# Nanobody substitutions at the interface with a DUF1048 protein

The target was a DUF1048 domain-containing protein from Actinomycetes.

Target sequence: MFVTDMIEQKKHFKRYKARKEQLPKPYRKVMDAVERYFWNFASAKGDSVLRLLDDTLDLMEQAAADSTAIRDIVGDDPVEFAEELMRNYPETLWIDKERERLTKTINGIAGDHDDRGPAAR

Starting nanobody, numbered sequentially along the chain: QVQLVESGGGLVQAGGSLRLSCAASGFTSIVWRMEWYRQAPGKEREGVASILISGHGTRYADSVKGRFTISRDNAKNTVYLQMNSLKPEDTAVYYCNVLSAGGGRGLNDYWGQGTQVTVSA

Modelled complex:
């Protein structure tokens, strides 16, 4: 990562924060909560999280402009909402990549289930 | 019901241009993100370009930057892909994708049936 890339990411995050502060308070509080959740899953590629944050903020800005109720956007399961947002930016999900690596490794070792028949459960 | 209708594909000589369209209808939620993907024979589907409802956040695959332009018309819920300086390696089925938000169930992903683009040498 070059120093110029880090400078651009810091400028980008400052712009994001300034935009977030312009949200009406209820939408801003939702954005803060979701952002806090996203940072628990950040990968080494910080610009991927900034992309996720920008796009999520765009949604909150649109919902606010339309006066769309927060429950209508988020649904009944706020954790699922946040995780659905993250799944649309798979480069931010280091834990899912590790889960996939584990699965592929073990399936490679165990072999093809069709050749061995279904396991009794 | 929700429909995505793609058009504008066809056969064109290298160096030529095409404009793809995808009209989205039947949505009662926020048509938040619209994207173009493509899949060449024997290859995995790849993202080409994306745009948010605000018109901001345009992103392009490196292989198409400077040649392709994504835009949208929110009054028609239609996304466009202007493809200039086409190359044989741009030959693929191009798919429209919509990510909608709202209706109390988080994000929902919709795909078109695809339109063939063929670029001859």
């Amino acid at each position: 990562m070059f120093v110029t890339d880090m400078i651009e990411q810091k400028k980008h995050f400052k712009r994001y924060k300034a935009r977030k502060e312009q949200l009406p308070k209820p939408y801003r509080k939702v954005m803060d909560a979701v952002e806090r959740y996203f940072w628990n899953f950040a990968s080494a590629k910080g610009d991927s999280v900034l992309r996720l944050l920008d796009d999520t903020l765009d949604l909150m800005e649109q919902a606010a402009a339309d006066s769309t109720a927060i429950r209508d956007i988020v649904g009944d399961d706020p954790v699922e909402f946040a995780e659905e947002l993250m799944r649309n930016y798979p480069e931010t999900l280091w834990i899912d990549k590790e889960r996939e690596r584990l699965t592929k490794t073990i399936n490679g070792i165990a072999g093809d289930h069709d050749d061995r028949g279904p396991a009794a459960r | 019901q929700v429909q995505l209708v793609e058009s504008g594909g066809g056969l064109v000589q290298a160096g030529g241009s095409l404009r793809l369209s995808c009209a989205a209808s039947g949505f009662t939620s926020i048509v938040w993100r619209m994207e173009w993907y493509r899949q060449a024979p024997g290859k995995e589907r790849e993202g080409v370009a994306s745009i948010l409802i605000s018109g901001h956040g345009t992103r392009y695959a490196d292989s198409v930057k400077g040649r392709f332009t994504i835009s949208r018309d929110n009054a028609k819920n239609t996304v466009y892909l202007q493809m200039n300086s086409l190359k044989p390696e741009d030959t693929a089925v191009y798919y429209c994708n919509v990510l909608s938000a709202g209706g109390g169930r988080g994000l929902n992903d919709y795909w078109g049936q695809g339109t063939q683009v063929t670029v001859s040498a």

All structures and binding effects reported here were predicted by computation, not measured.

## The CDR3 loop

In the first round, variant Gly106Ser showed a large predicted loss in affinity. The binder's Gly106 had only grazed target Ile73 and Val74, yet with serine no reliable binding pose emerged. Glycine may have allowed a close approach or a backbone conformation that serine disfavors.

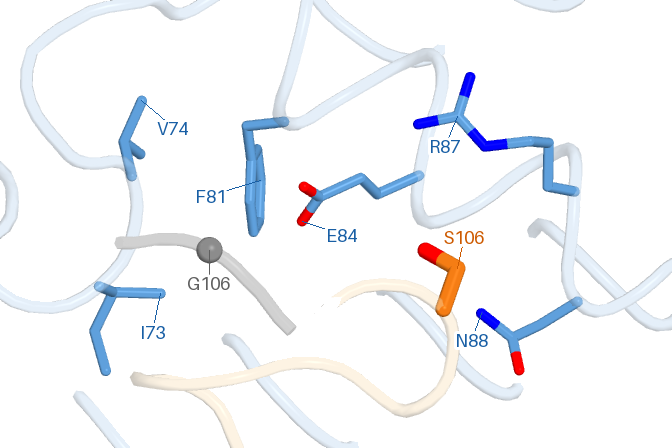
Gly106Ser overlaid on the earlier pose near target Ile73 and Val74, with the old side chain gray, the new one orange and target residues blue. The close-ups each come from a single predicted structure, whose polar contacts are dashed; the discussion ignores those that don't recur across predictions.

When Leu99Phe was applied to the starting design, predicted binding went down. Leu99, in CDR3, had made no consistent contact with the target, and the phenylalanine variant could not be placed with confidence. The contacts did not explain the loss.

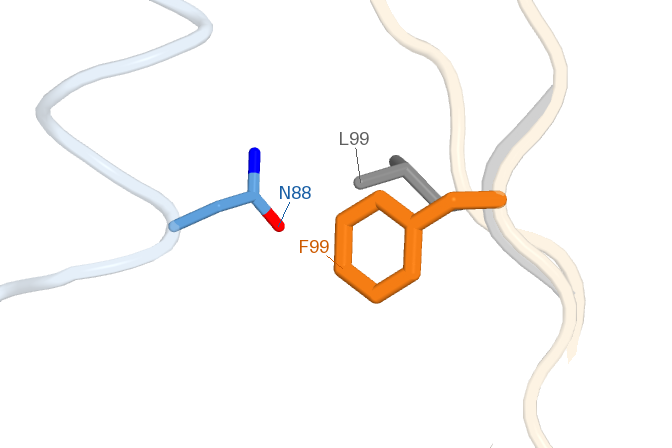
Leu99Phe overlaid on the earlier pose near target Asn88.

With Gly104Pro present, the binder's modelled grip stayed about the same. Both residues merely brushed target Asp72. Proline restricts the backbone, so this CDR3 position apparently did not need glycine's flexibility. The starting design remained the incumbent.

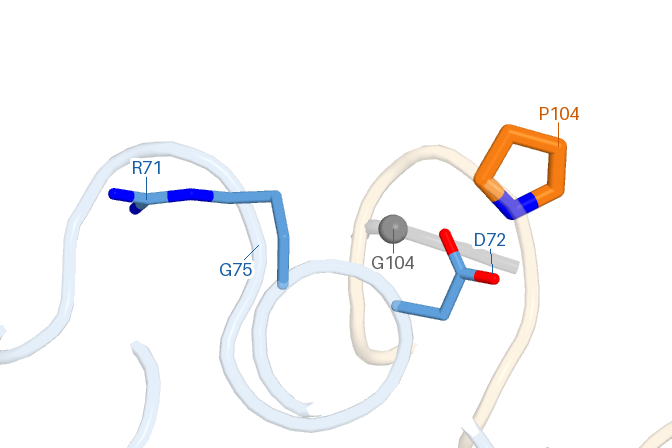
Gly104Pro beside target Arg71, Asp72 and Gly75.

There was reason to expect that Gly106Leu made binding much weaker. Glycine's light contact with target Ile73 and Val74 gave way to an uncertain pose. Those hydrophobic neighbors might seem to suit leucine, but it fared as poorly as the small, polar serine.

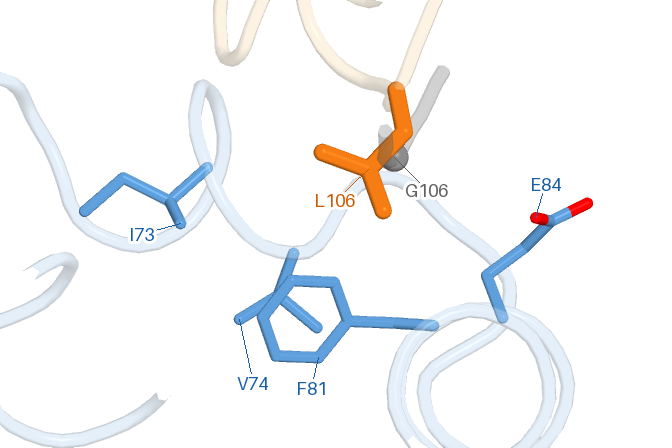
Gly106Leu near target Ile73, Val74, Phe81 and Glu84.

Variant Gly104Thr registered a large computed loss in affinity. Glycine had scarcely touched target Asp72, and threonine left no dependable pose. Since proline was tolerated, the trouble may have been threonine's branched shape or backbone preferences, though the contacts could not settle this.

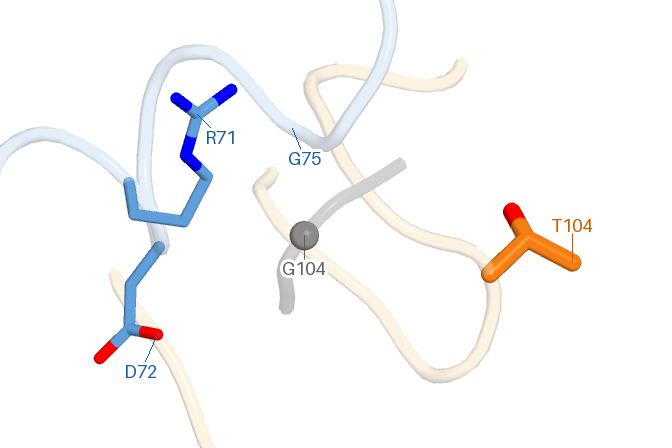
Gly104Thr overlaid on the earlier pose near target Arg71, Asp72 and Gly75.

## CDR2 and target Asp55

When Leu52Val was applied, predicted binding went up. Leucine and valine both packed against target Asp55, and the new contacts arose elsewhere: binder Arg59 hydrogen-bonded to the backbone of target Asn88 and packed against Tyr89. The shorter side chain may have let CDR2 settle closer to that target loop. This variant became the incumbent.

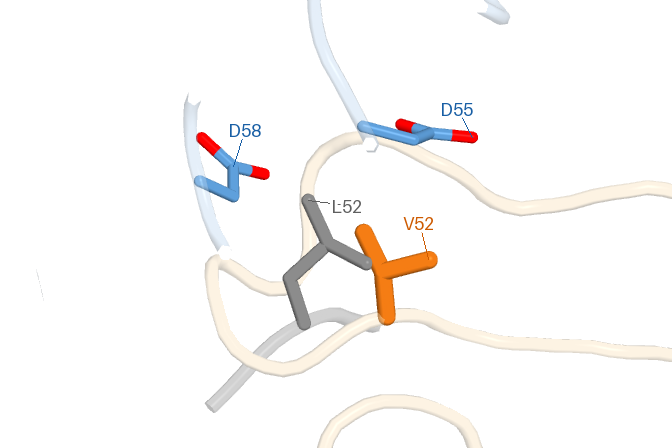
Leu52Val beside target Asp55 and Asp58.

## CDR3 along target residues 72 to 85

With Gly106Tyr added to the new incumbent, the modelled hold on the target loosened. Glycine had lightly touched target residues Asp72 through Gly75, whereas tyrosine packed against Gly75, Asp77, Glu80 and Glu84 and hydrogen-bonded to Asp76. However, binder Arg59 lost its contacts with target Asn88 and Tyr89. The local gains apparently did not make up for the disturbance elsewhere.

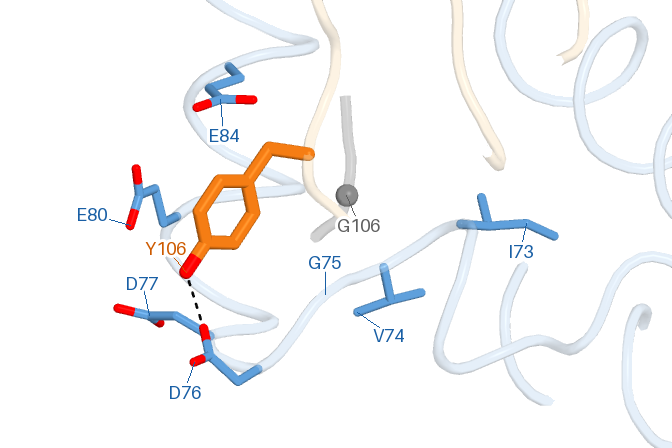
Gly106Tyr among target Gly75, Asp76, Asp77, Glu80 and Glu84.

Leu107Tyr was expected to make binding far weaker. The binder's Leu107 had packed against target Phe81, Glu84 and Leu85. Tyrosine instead lay against Glu80 and Glu84, hydrogen-bonding to Glu80, and the pose shifted. Binder Arg33 gained a salt bridge and a hydrogen bond with target Glu84, and Ser50 bonded to target Asn88. Binder Trp32 and Ser54, however, lost their hydrogen bonds to target Asp55 and Asp58, respectively. The hydroxyl may have drawn the ring away from the hydrophobic patch at target Phe81 and Leu85, at a cost the new polar contacts did not repay.

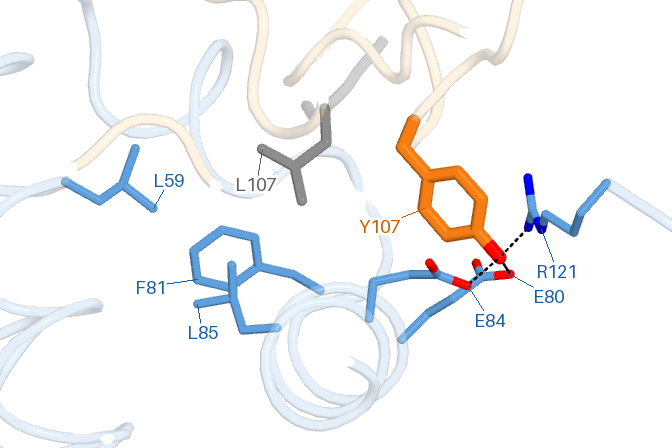
Leu107Tyr near target Glu80, Phe81, Glu84 and Leu85.

For variant Gly102Pro, the prediction was a large loss in affinity. Binder Gly102 had formed a backbone-to-backbone hydrogen bond with target Asp72, and the proline variant had no well-defined pose. Proline lacks an amide hydrogen and constrains the chain, and either property could have broken that pairing.

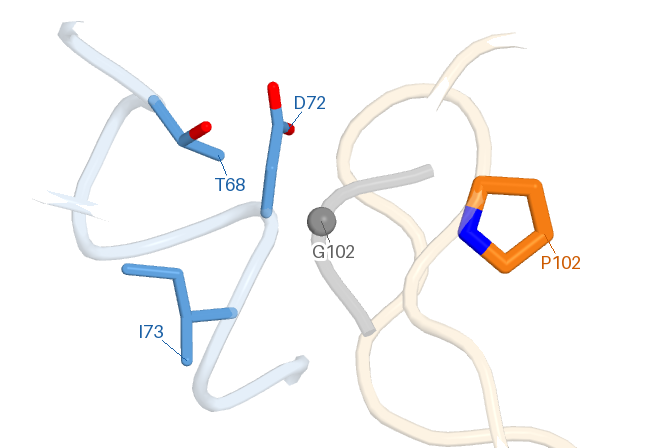
Gly102Pro overlaid on the earlier pose near target Thr68, Asp72 and Ile73.

Applying Gly106Thr sent predicted binding sharply down. Where glycine had skimmed target Asp72 through Gly75, threonine yielded no trustworthy pose. Small, branched and aromatic replacements had now all failed here, which suggested a need for glycine itself.

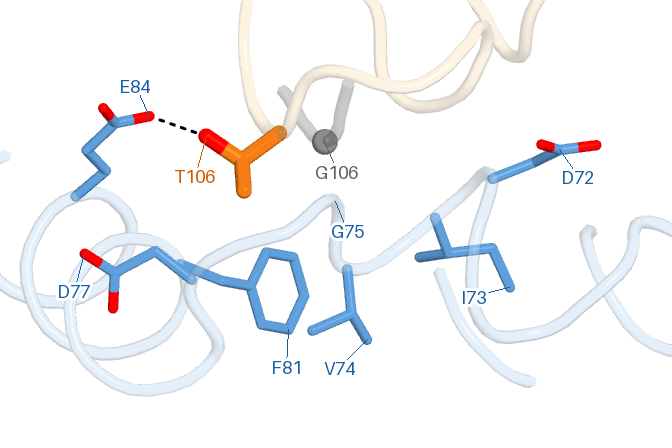
Gly106Thr near target Asp72, Ile73, Val74 and Gly75.

With Gly106Leu present, this time alongside Val52, the modelled grip loosened greatly. Glycine's light contacts with the same target stretch again gave way to an unresolved pose. The change in CDR2 had not made leucine acceptable.

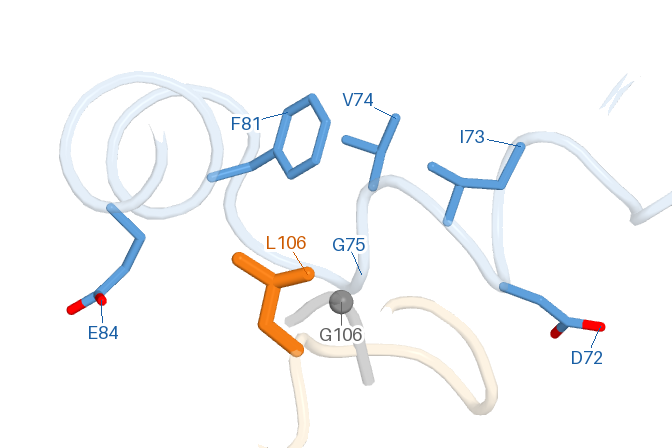
Gly106Leu overlaid on the earlier pose near target Asp72, Ile73, Val74 and Gly75.

There was reason to expect much weaker binding from Leu107Arg. Leucine had rested on target Phe81, Glu84 and Leu85, while the arginine variant could not be positioned reliably. Although target glutamates lay nearby, a charged group was probably a poor replacement for nonpolar packing.

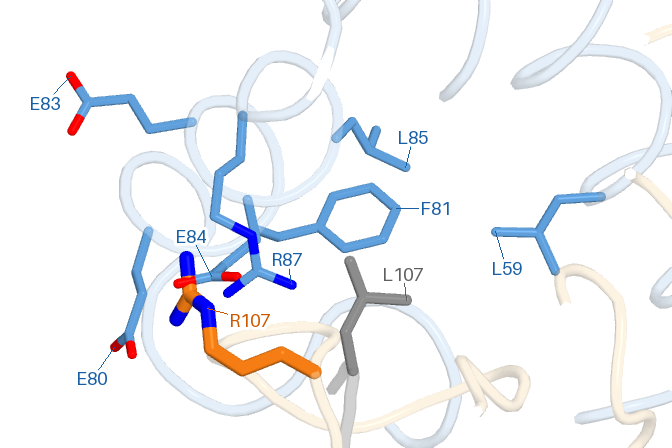
Leu107Arg overlaid on the earlier pose near target Glu80, Phe81, Glu84 and Leu85.

Variant Leu107Trp showed a predicted gain in affinity. Tryptophan kept leucine's packing against target Phe81, Glu84 and Leu85 as the pose shifted. Binder Arg33 gained a salt bridge to target Glu84 and a hydrogen bond to its backbone. Binder Trp32 picked up packing on target Thr56 but lost its hydrogen bond to Asp55, and binder Ile30 and Ile53 lost packing on target Leu59 and Gln62, respectively. The same Arg33 contacts had appeared with tyrosine, so the likelier advantage was a broad ring that stayed on the hydrophobic patch. Leu52Val/Leu107Trp became the incumbent.

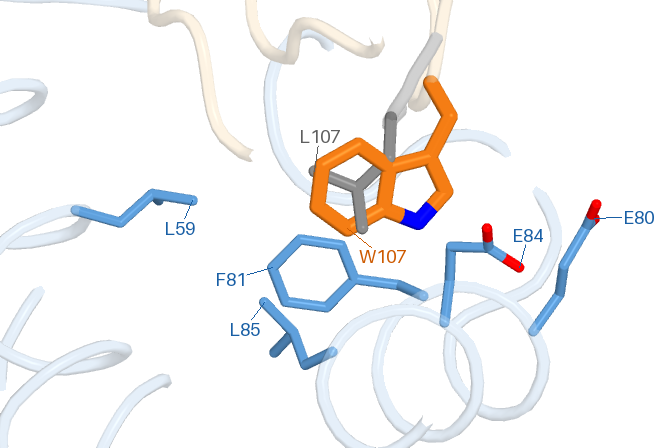
Leu107Trp against target Phe81, Glu84 and Leu85.

## Contacts near target Asn88 and Asp72

When Ile51Thr was applied in CDR2, predicted binding stayed essentially flat. Either residue made only glancing contact with target Asn88. Binder Ser54 gained a hydrogen bond to target Asp58 and Arg59 packed on target Pro90, while Val52 lost its packing on target Tyr89. These changes may have offset one another, and the substitution was not kept.

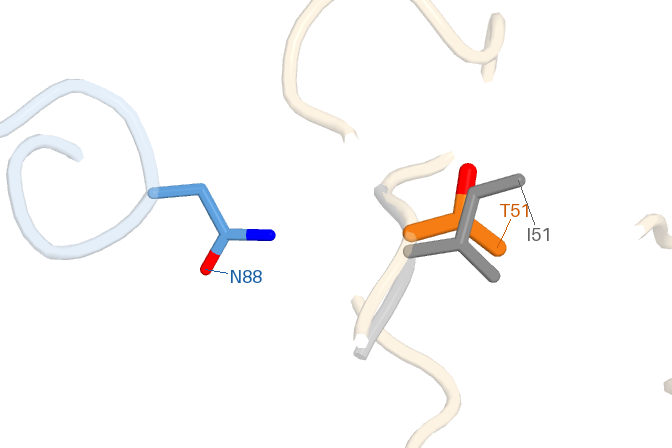
Ile51Thr near target Asn88.

With Gly106Ser introduced into the same incumbent, the computed hold on the target loosened sharply. Gly106 had by now formed a backbone-to-backbone hydrogen bond with target Asp72, and serine bonded to the backbone of target Val74 instead. Even a small side chain appeared to disturb the loop's fit.

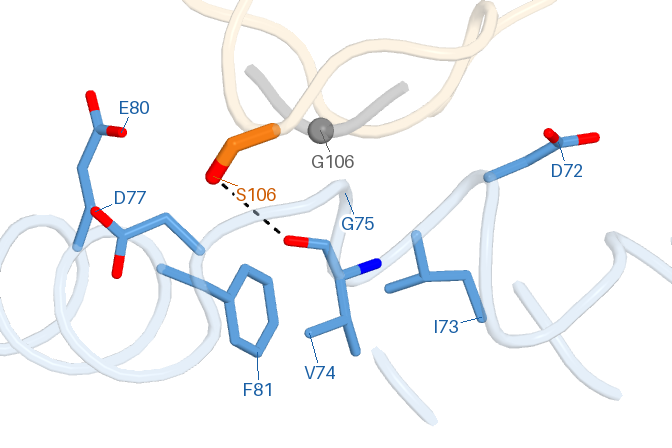
Gly106Ser near target Asp72, Ile73, Val74 and Gly75.

## What the target wants from a binder

The best design was Leu52Val/Leu107Trp. Its predicted binding was far better than that of the starting nanobody, although confidence in the modelled interface was only moderate.

Final sequence: QVQLVESGGGLVQAGGSLRLSCAASGFTSIVWRMEWYRQAPGKEREGVASIVISGHGTRYADSVKGRFTISRDNAKNTVYLQMNSLKPEDTAVYYCNVLSAGGGRGWNDYWGQGTQVTVSA

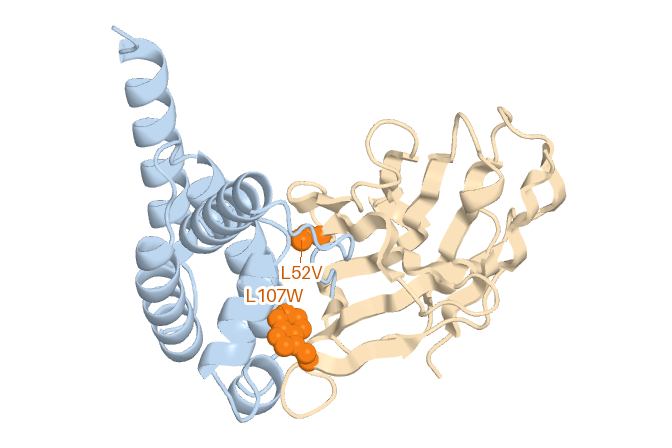
The final complex, with the target pale blue, the binder pale orange and the side chains that differ from the start as orange spheres.

The predictions favored a large, mostly nonpolar side chain at binder position 107, covering target Phe81 and Leu85. Tryptophan outperformed leucine, while tyrosine and arginine did much worse. At position 52, beside target Asp55, they favored compact valine over leucine. They also favored keeping Gly102 and Gly106, whose backbones both bonded to target Asp72.

Other binder residues carried the final interface but were never varied. Hydrophobic Ile30 packed on target Gln62 and Ala63, and Trp32 on Asp55, Thr56, Leu59 and Leu85. Positively charged Arg33 and Arg105 paired with target Glu84 and Asp76, respectively. In CDR2, Ser54 and His56 hydrogen-bonded to target Asp55, Ser50 and Gly57 to target Asn88, and Arg59 to the backbone of target Arg87.

Binder Pro104 and Thr51 were tolerated without benefit. The predictions argued against Phe99, Pro102, Thr104 and every side chain tried at position 106, and against adding local contacts at the expense of the existing fit.